Scientist: A histidine, able to donate or accept hydrogen bonds, sits among the charged side chains of this site. The target is a Phage-Barnase-EndoU-ColicinE5/D-RelE like nuclease 4 domain-containing protein from Eubacteriales.

Its sequence is: MGGQYLTSSTNDIFYQAASVWNELTDYKYVFTYGYKNKLYTINLTFLSEDFPHLAGFQYLKDLSLPKYNRKKIISQILDGTIKLEQIKKAAQYNEMVVPRLEALVRMKDTLDIEFMLFSYMPHMYPFYTQIKADYLITSRSDIKSFVFIIQSNADGSAKCDFSCCSTFKQGARDYESNQRPRSLLKKERIHISSRSSTILLDKLTPQIEFKVDKIS

The starting minibinder, 72 residues long, is: MSERERRRRRRRLERRLERLIRKADYDGARRLIRTMDRSGLFNDDQSNAWYRRSDAKAGFFPDGEAASEEEQ

Predicted complex (target, then binder):
């Protein structure tokens, strides 16, 4: 059991990213979009074991860090077992990790506020990418970030269940290029343990003023 | 599903997982480990072992034992 985490979270982007991801694990987002007169559903959930890849741990190869348990990585960051000052020593920290941490810090805001949803079409880019995903989400805040999501289950079960597979702040490449937008019609955030639901967007229940037609 | 059917499915998926790691498809490997963990085909120890094996090949944090410095 580590000691109390004594570092201020205000200036620790690594702790902040883990803290935001930890909060997200308590939620499920349900997006509804329309295409060719059909409605489609995306259930987006967040697992602690996905954080290392999303944060760019694959770019920390030159470090000797404490043993970590992938399923417990978030608690190890929050309790100070793995610290910002350790990961900053990686040669690729600034180029590859920081943009991912910046996107992760803002991820709940991106999902809660306004974003654009795209069907992911990597063959339409004017550049080559190895990112495999089903959908792309782009933030509409002052910091443009990309969130790529893919079906959670490799066996094809629960085809409406998705997970984040890549995220980062925009650098030289605009991953929105030539992507086909989808009309986001409803957005719901569900707190899993309490089952409390918040409607964040609803274009499926139009607001229609009733008028009294009394012309006689 | 019987325990024998569960064991046979687990072994088939483990062979698939080994192929993914061998082909450097670490995204696919991670997704398959998660799928097997959430379906109950892996217990926590099995899941962690496969994650560590895949992560080591992908260049994530080396295992402390496997990453110990070599004397020259």

What happens with Arg22Ala in the binder's first helix and Asn48Glu in its third?

Colleague: All structures and binding changes here are computed, reflecting how a prediction model rates each mutant's interface, and none is measured. This pair is expected to hurt. Neither the start nor the mutant has a reliable placement on the target, so contacts cannot say why.

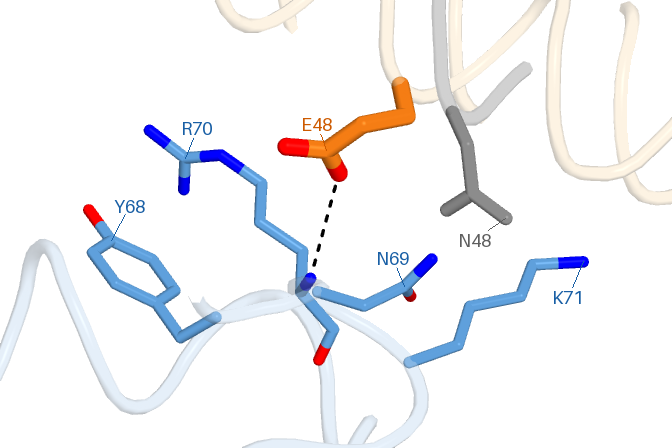
Asn48Glu is shown with the old side chain in gray, the new one in orange, and target Tyr68, Asn69, Arg70 and Lys71 in blue. Each close-up shows one of several predicted models, with close polar atoms joined by dashes; the description keeps to bonds found in a majority of the models.

Scientist: What about lengthening two acids, with Asp37Glu in helix 2 and Asp63Glu in a loop?

Colleague: That mutant is disfavored by the calculation. The charges stay the same, and the binder's position remains uncertain.

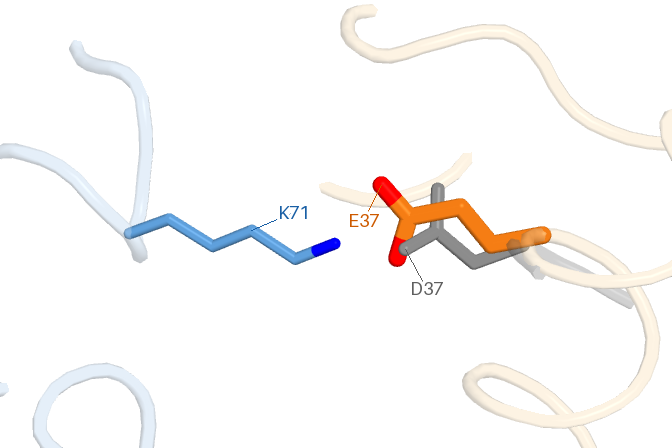
Asp37Glu appears with target Lys71, the old binder overlaid on the new pose.

Scientist: And Arg34Val in helix 2 with Asp55Asn in helix 3?

Colleague: Removing those charges is predicted to weaken binding. There is still no dependable interface to interpret, and the starting design remains the parent.

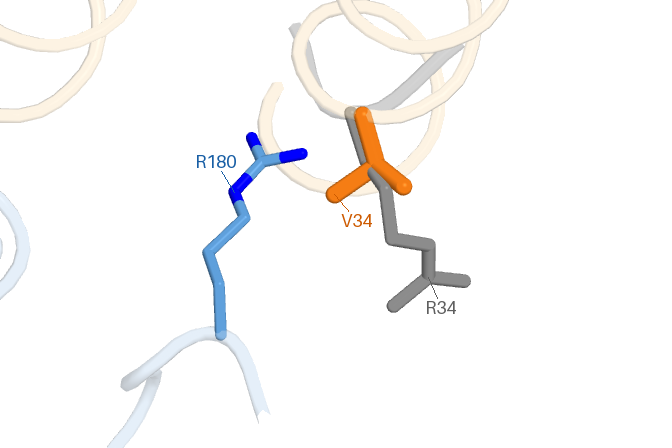
Arg34Val appears with target Arg180, the old binder overlaid on the new pose.

Scientist: How do Arg52Glu and Ala58Glu, both in helix 3, fare?

Colleague: They are predicted to strengthen binding greatly, and both pass into the new parent. The binder now takes a defined position. Its Glu58 hydrogen-bonds to target His53 and rests against target Gln58, while its Glu52 only grazes target Lys67 and Arg70. Glutamate offers the histidine a partner that alanine cannot, and losing the arginine may ease repulsion from that basic patch. Since the mutations arrive together, this mutant cannot divide the credit.

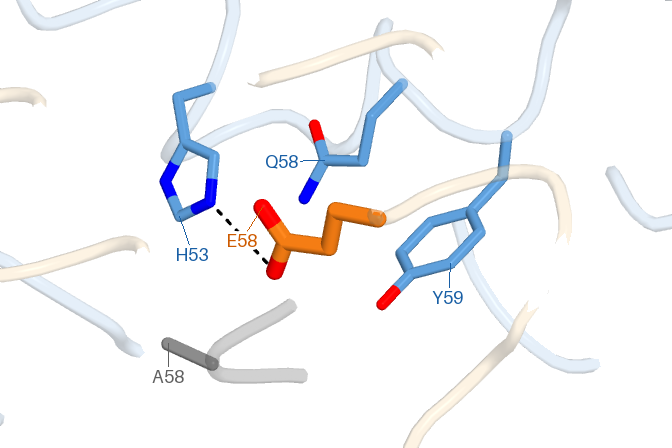
Ala58Glu appears with target His53, Gln58 and Tyr59, the old binder overlaid on the new pose.

Scientist: On that parent, what do Leu32Tyr in helix 2 and Glu71Val in helix 4 do?

Colleague: Predicted binding is essentially unchanged, so the parent stays. Tyrosine lies against target Ala154 just as leucine does, and binder position 71 has no lasting contact either way. Binder Arg31 and Arg38 gain hydrogen bonds to target Asn153, without evident benefit.

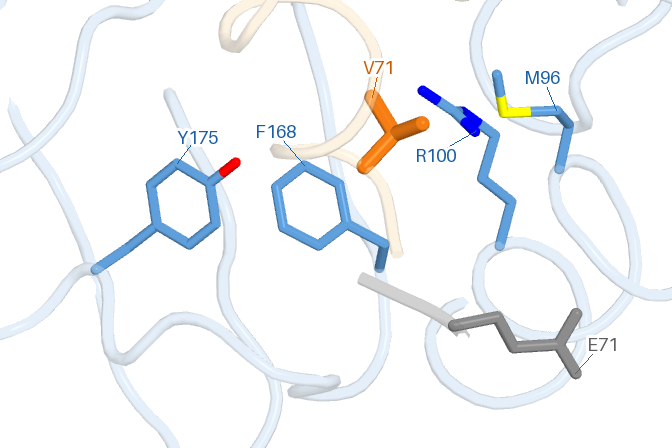
Glu71Val appears with target Met96, Arg100, Phe168 and Tyr175, the old binder overlaid on the new pose.

Scientist: What about Asp55Thr alone, in helix 3?

Colleague: It is expected to hurt badly. Both side chains touch target Gln58, but only aspartate forms a salt bridge with target Arg70. Farther away, binder Asp25 and Asp27 lose their hold on target Lys132, though binder Tyr51 gains a hydrogen bond to the backbone of target His53. The charge may help seat the whole binder.

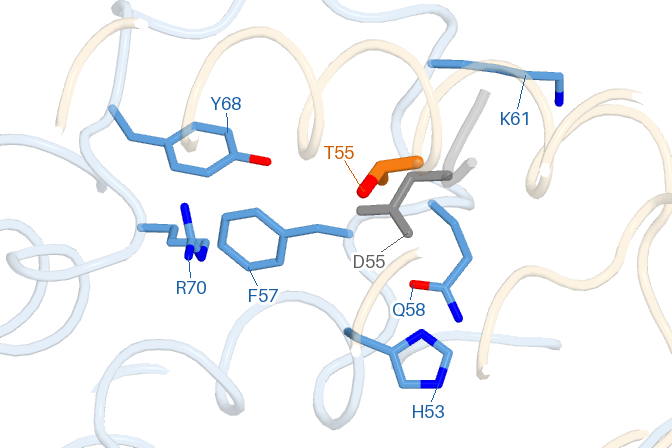
Asp55Thr is shown with target residues including His53, Gln58 and Arg70.

Scientist: And Tyr51Glu, one turn back along that helix?

Colleague: This one is strongly disfavored by the calculation. Tyrosine lies against target Arg70, and glutamate keeps that contact without forming a salt bridge. An aromatic face may suit this arginine better than another charge. Elsewhere, binder Arg34 loses its hydrogen bond to the backbone of target Ser152, and binder Asp63 lets go of target Thr129 while its backbone bonds to target Gln130.

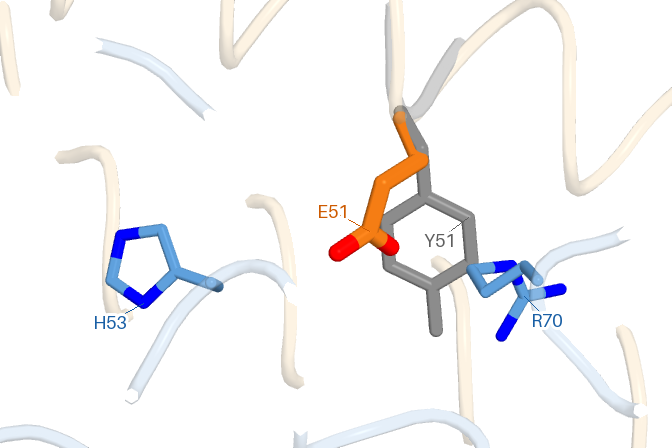
Tyr51Glu is shown with target His53 and Arg70.

Scientist: What comes of Asp25Glu, in the loop before helix 2, with Arg38Trp in that helix?

Colleague: Together they are predicted to weaken binding sharply. In the parent, Asp25 touches target Lys132, while Arg38 meets target Leu47 and forms a salt bridge with target Glu49. The mutant has no trustworthy placement. Bulky, neutral tryptophan cannot keep that bridge, but either mutation could be responsible.

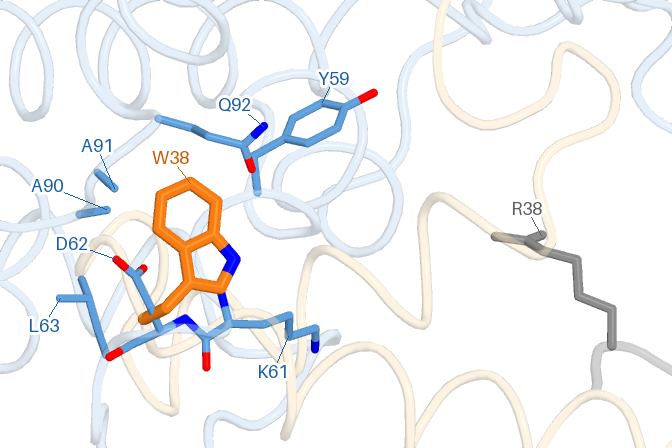
Arg38Trp is overlaid on the parent's pose, with target residues including Tyr59, Lys61 and Gln92.

Scientist: How does Asp37Gln in helix 2 turn out?

Colleague: It is expected to hurt a great deal. Aspartate sits near the like charge of target Glu49, but also forms a salt bridge with target Lys71. Glutamine merely brushes Glu49 and gives up the bridge, which suggests that the attraction outweighs the repulsion. Binder Arg31, Arg34 and Glu58 also shed contacts, and new hydrogen bonds from binder Asn48 and Gly64 apparently do not compensate.

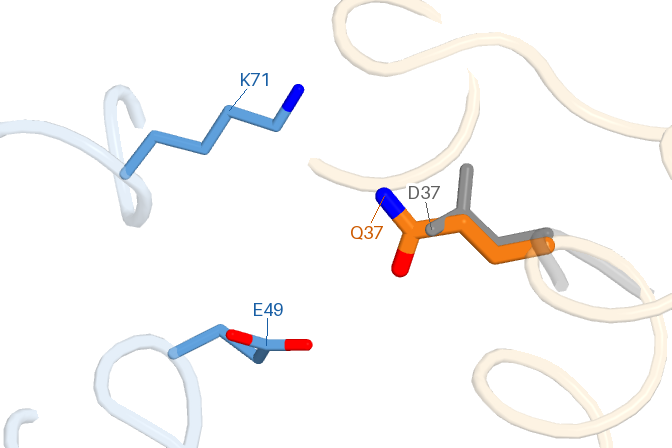
Asp37Gln is shown with target Glu49 and Lys71.

Scientist: What about Ala24Tyr in the first loop and Ala67Gly in helix 4?

Colleague: The calculation heavily disfavors them. Binder Ala24 only skims target Gln130 and binder Ala67 has no persistent partner, yet the mutant loses its defined position. The contacts explain little, although tyrosine might crowd the interface or glycine might loosen the helix.

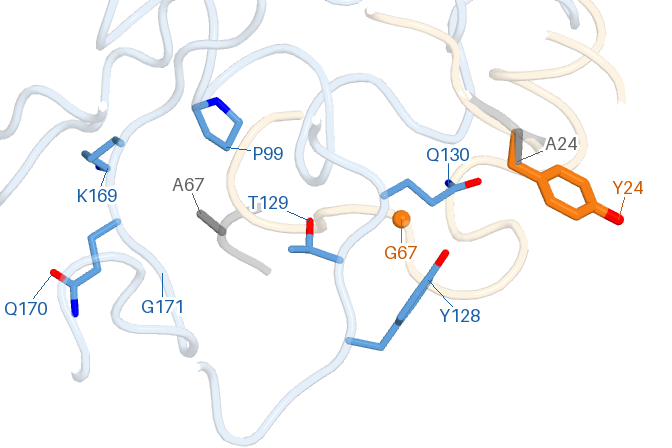
Ala67Gly and Ala24Tyr are overlaid on the parent's pose, with target residues including Tyr128, Gln130 and Lys169.

Scientist: And Arg34Trp in helix 2 with Asp63Asn in the loop after helix 3?

Colleague: Binding is predicted to weaken greatly. The parent's Arg34 forms a salt bridge with target Asp50, touches target Leu47 and hydrogen-bonds to the backbone of target Ser152. Its Asp63 hydrogen-bonds to target Thr129 and the backbone of target Gln130. The mutant cannot be placed reliably, perhaps because one or both polar networks are disturbed.

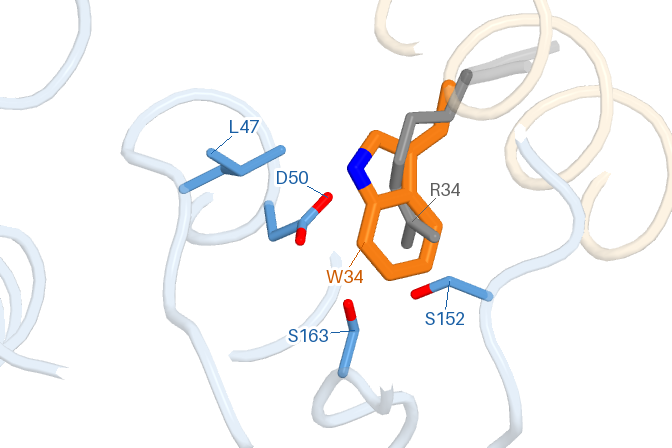
Arg34Trp is shown with target Leu47, Asp50, Ser152 and Ser163.

Scientist: What do Arg31Asn in helix 2 and Asp55His in helix 3 give?

Colleague: They are expected to hurt severely. The long Arg31 lies across target Ile150, Ser152, Asn153 and Ala154. The shorter asparagine keeps only Asn153 and adds a hydrogen bond to the backbone of target Gln151. Binder His55 still touches target Gln58, but trades the bridge to target Arg70 for a hydrogen bond to target His53, while binder Glu58 loses its own bond to His53. The two may compete for it. New salt bridges form elsewhere, and neither mutation can be blamed alone.

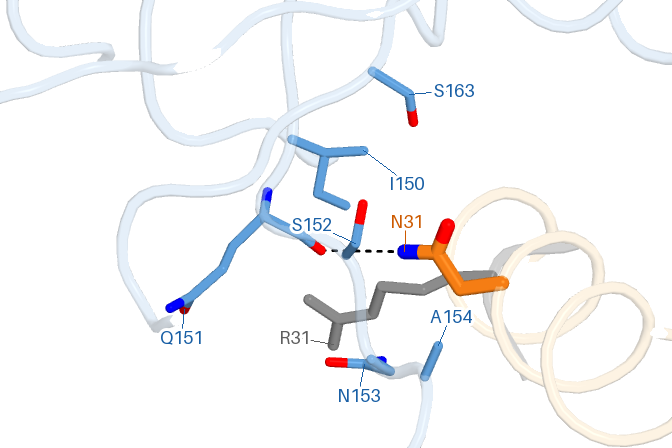
Arg31Asn is shown with target Ile150 through Ala154 and Ser163.

Scientist: How about Pro62Ile, in the loop after helix 3, with Glu70Val in helix 4?

Colleague: That pair is disfavored by the calculation. Proline nestles against target Tyr59, whereas isoleucine just reaches target Gln92, and binder Glu58 slips off target Gln58. Binder position 70 has no stable contact in either form. Proline's rigid ring may suit the tyrosine and shape the loop, though its effect is not isolated.

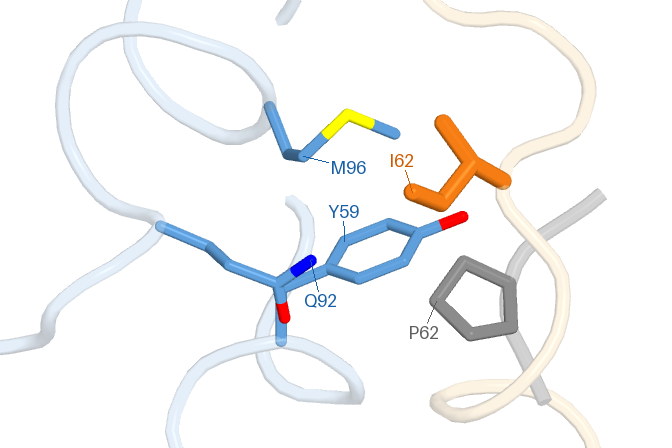
Pro62Ile is shown with target Tyr59, Gln92 and Met96.

Scientist: What does Asp27Asn in helix 2 do?

Colleague: It is expected to help, and this mutant becomes the parent. Asparagine keeps the hydrogen bond to the backbone of target Lys132 and the contact with target Cys165. It no longer leans on that lysine, but adds a hydrogen bond to target Ser166. An amide can donate as well as accept, which may suit this spot. Binder Ala24 also settles against target Gln130, binder Arg38 bonds to target Asn153, and binder Asp37 is no longer close to target Glu49, though binder Arg34 leaves target Leu47.

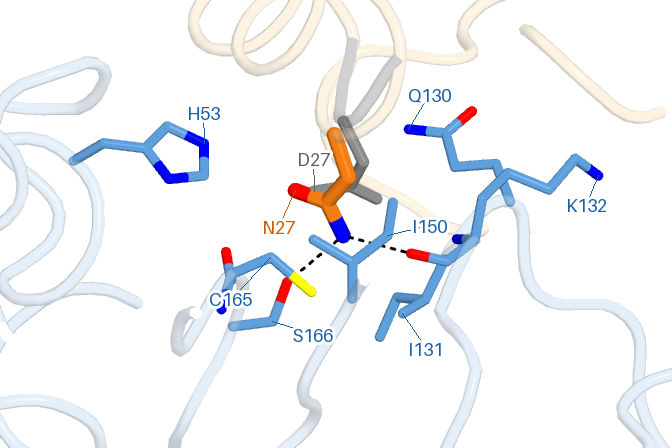
Asp27Asn is shown with target residues including Lys132, Cys165 and Ser166.

Scientist: And Glu58Leu in helix 3?

Colleague: It is predicted to weaken binding drastically. Glutamate fits against target His53 and Gln58 and hydrogen-bonds to the histidine. Leucine's side chain cannot make that bond, and the binder's placement becomes uncertain, as it is with alanine in the starting design. This single mutation suggests that the position needs a polar partner for the histidine, beyond mere bulk.

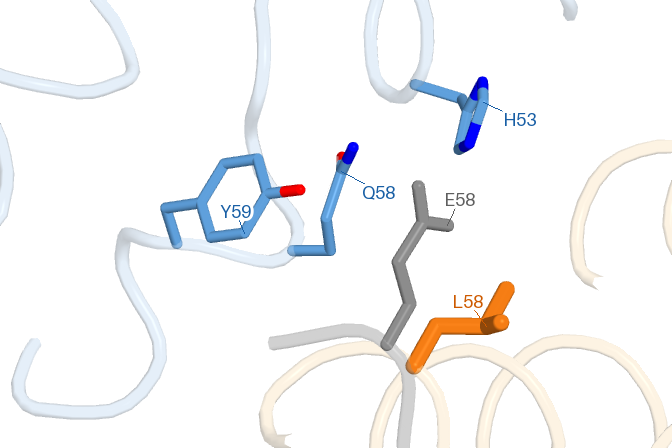
Glu58Leu is overlaid on the parent's pose, with target His53, Gln58 and Tyr59.

Scientist: Which design comes out best overall?

Colleague: The one carrying Asp27Asn, Arg52Glu and Ala58Glu. It is strongly favored over the start, and its interface is predicted with confidence.

Its sequence is: MSERERRRRRRRLERRLERLIRKADYNGARRLIRTMDRSGLFNDDQSNAWYERSDAKEGFFPDGEAASEEEQ

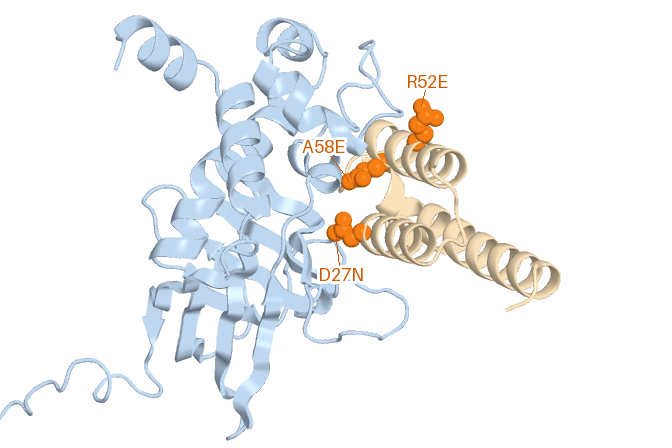
The whole final complex shows the target in pale blue and the binder in pale orange, with the side chains from Asp27Asn, Arg52Glu and Ala58Glu as orange spheres.

Scientist: So what does this target want from a binder?

Colleague: The predictions favor a largely polar interface built on helices 2 and 3 and their neighboring loops. Single mutations support a glutamate at binder position 58 for target His53, a small amide at 27 for target Ser166 and the backbone of target Lys132, and an aromatic ring at 51 against target Arg70. They also support aspartates at binder positions 37 and 55, although their salt bridges do not appear in the final model.

With less certainty, since the evidence comes from paired mutations, the predictions favor keeping binder Glu52, the long arginines at 31, 34 and 38 facing target Asp50 and the loop around target Asn153, binder Pro62 against target Tyr59, and binder Asp63 beside target Thr129, Gln130 and Arg173. They argue against putting large hydrophobic side chains in place of these polar partners, and against removing an acid to escape a like charge when it also makes a salt bridge.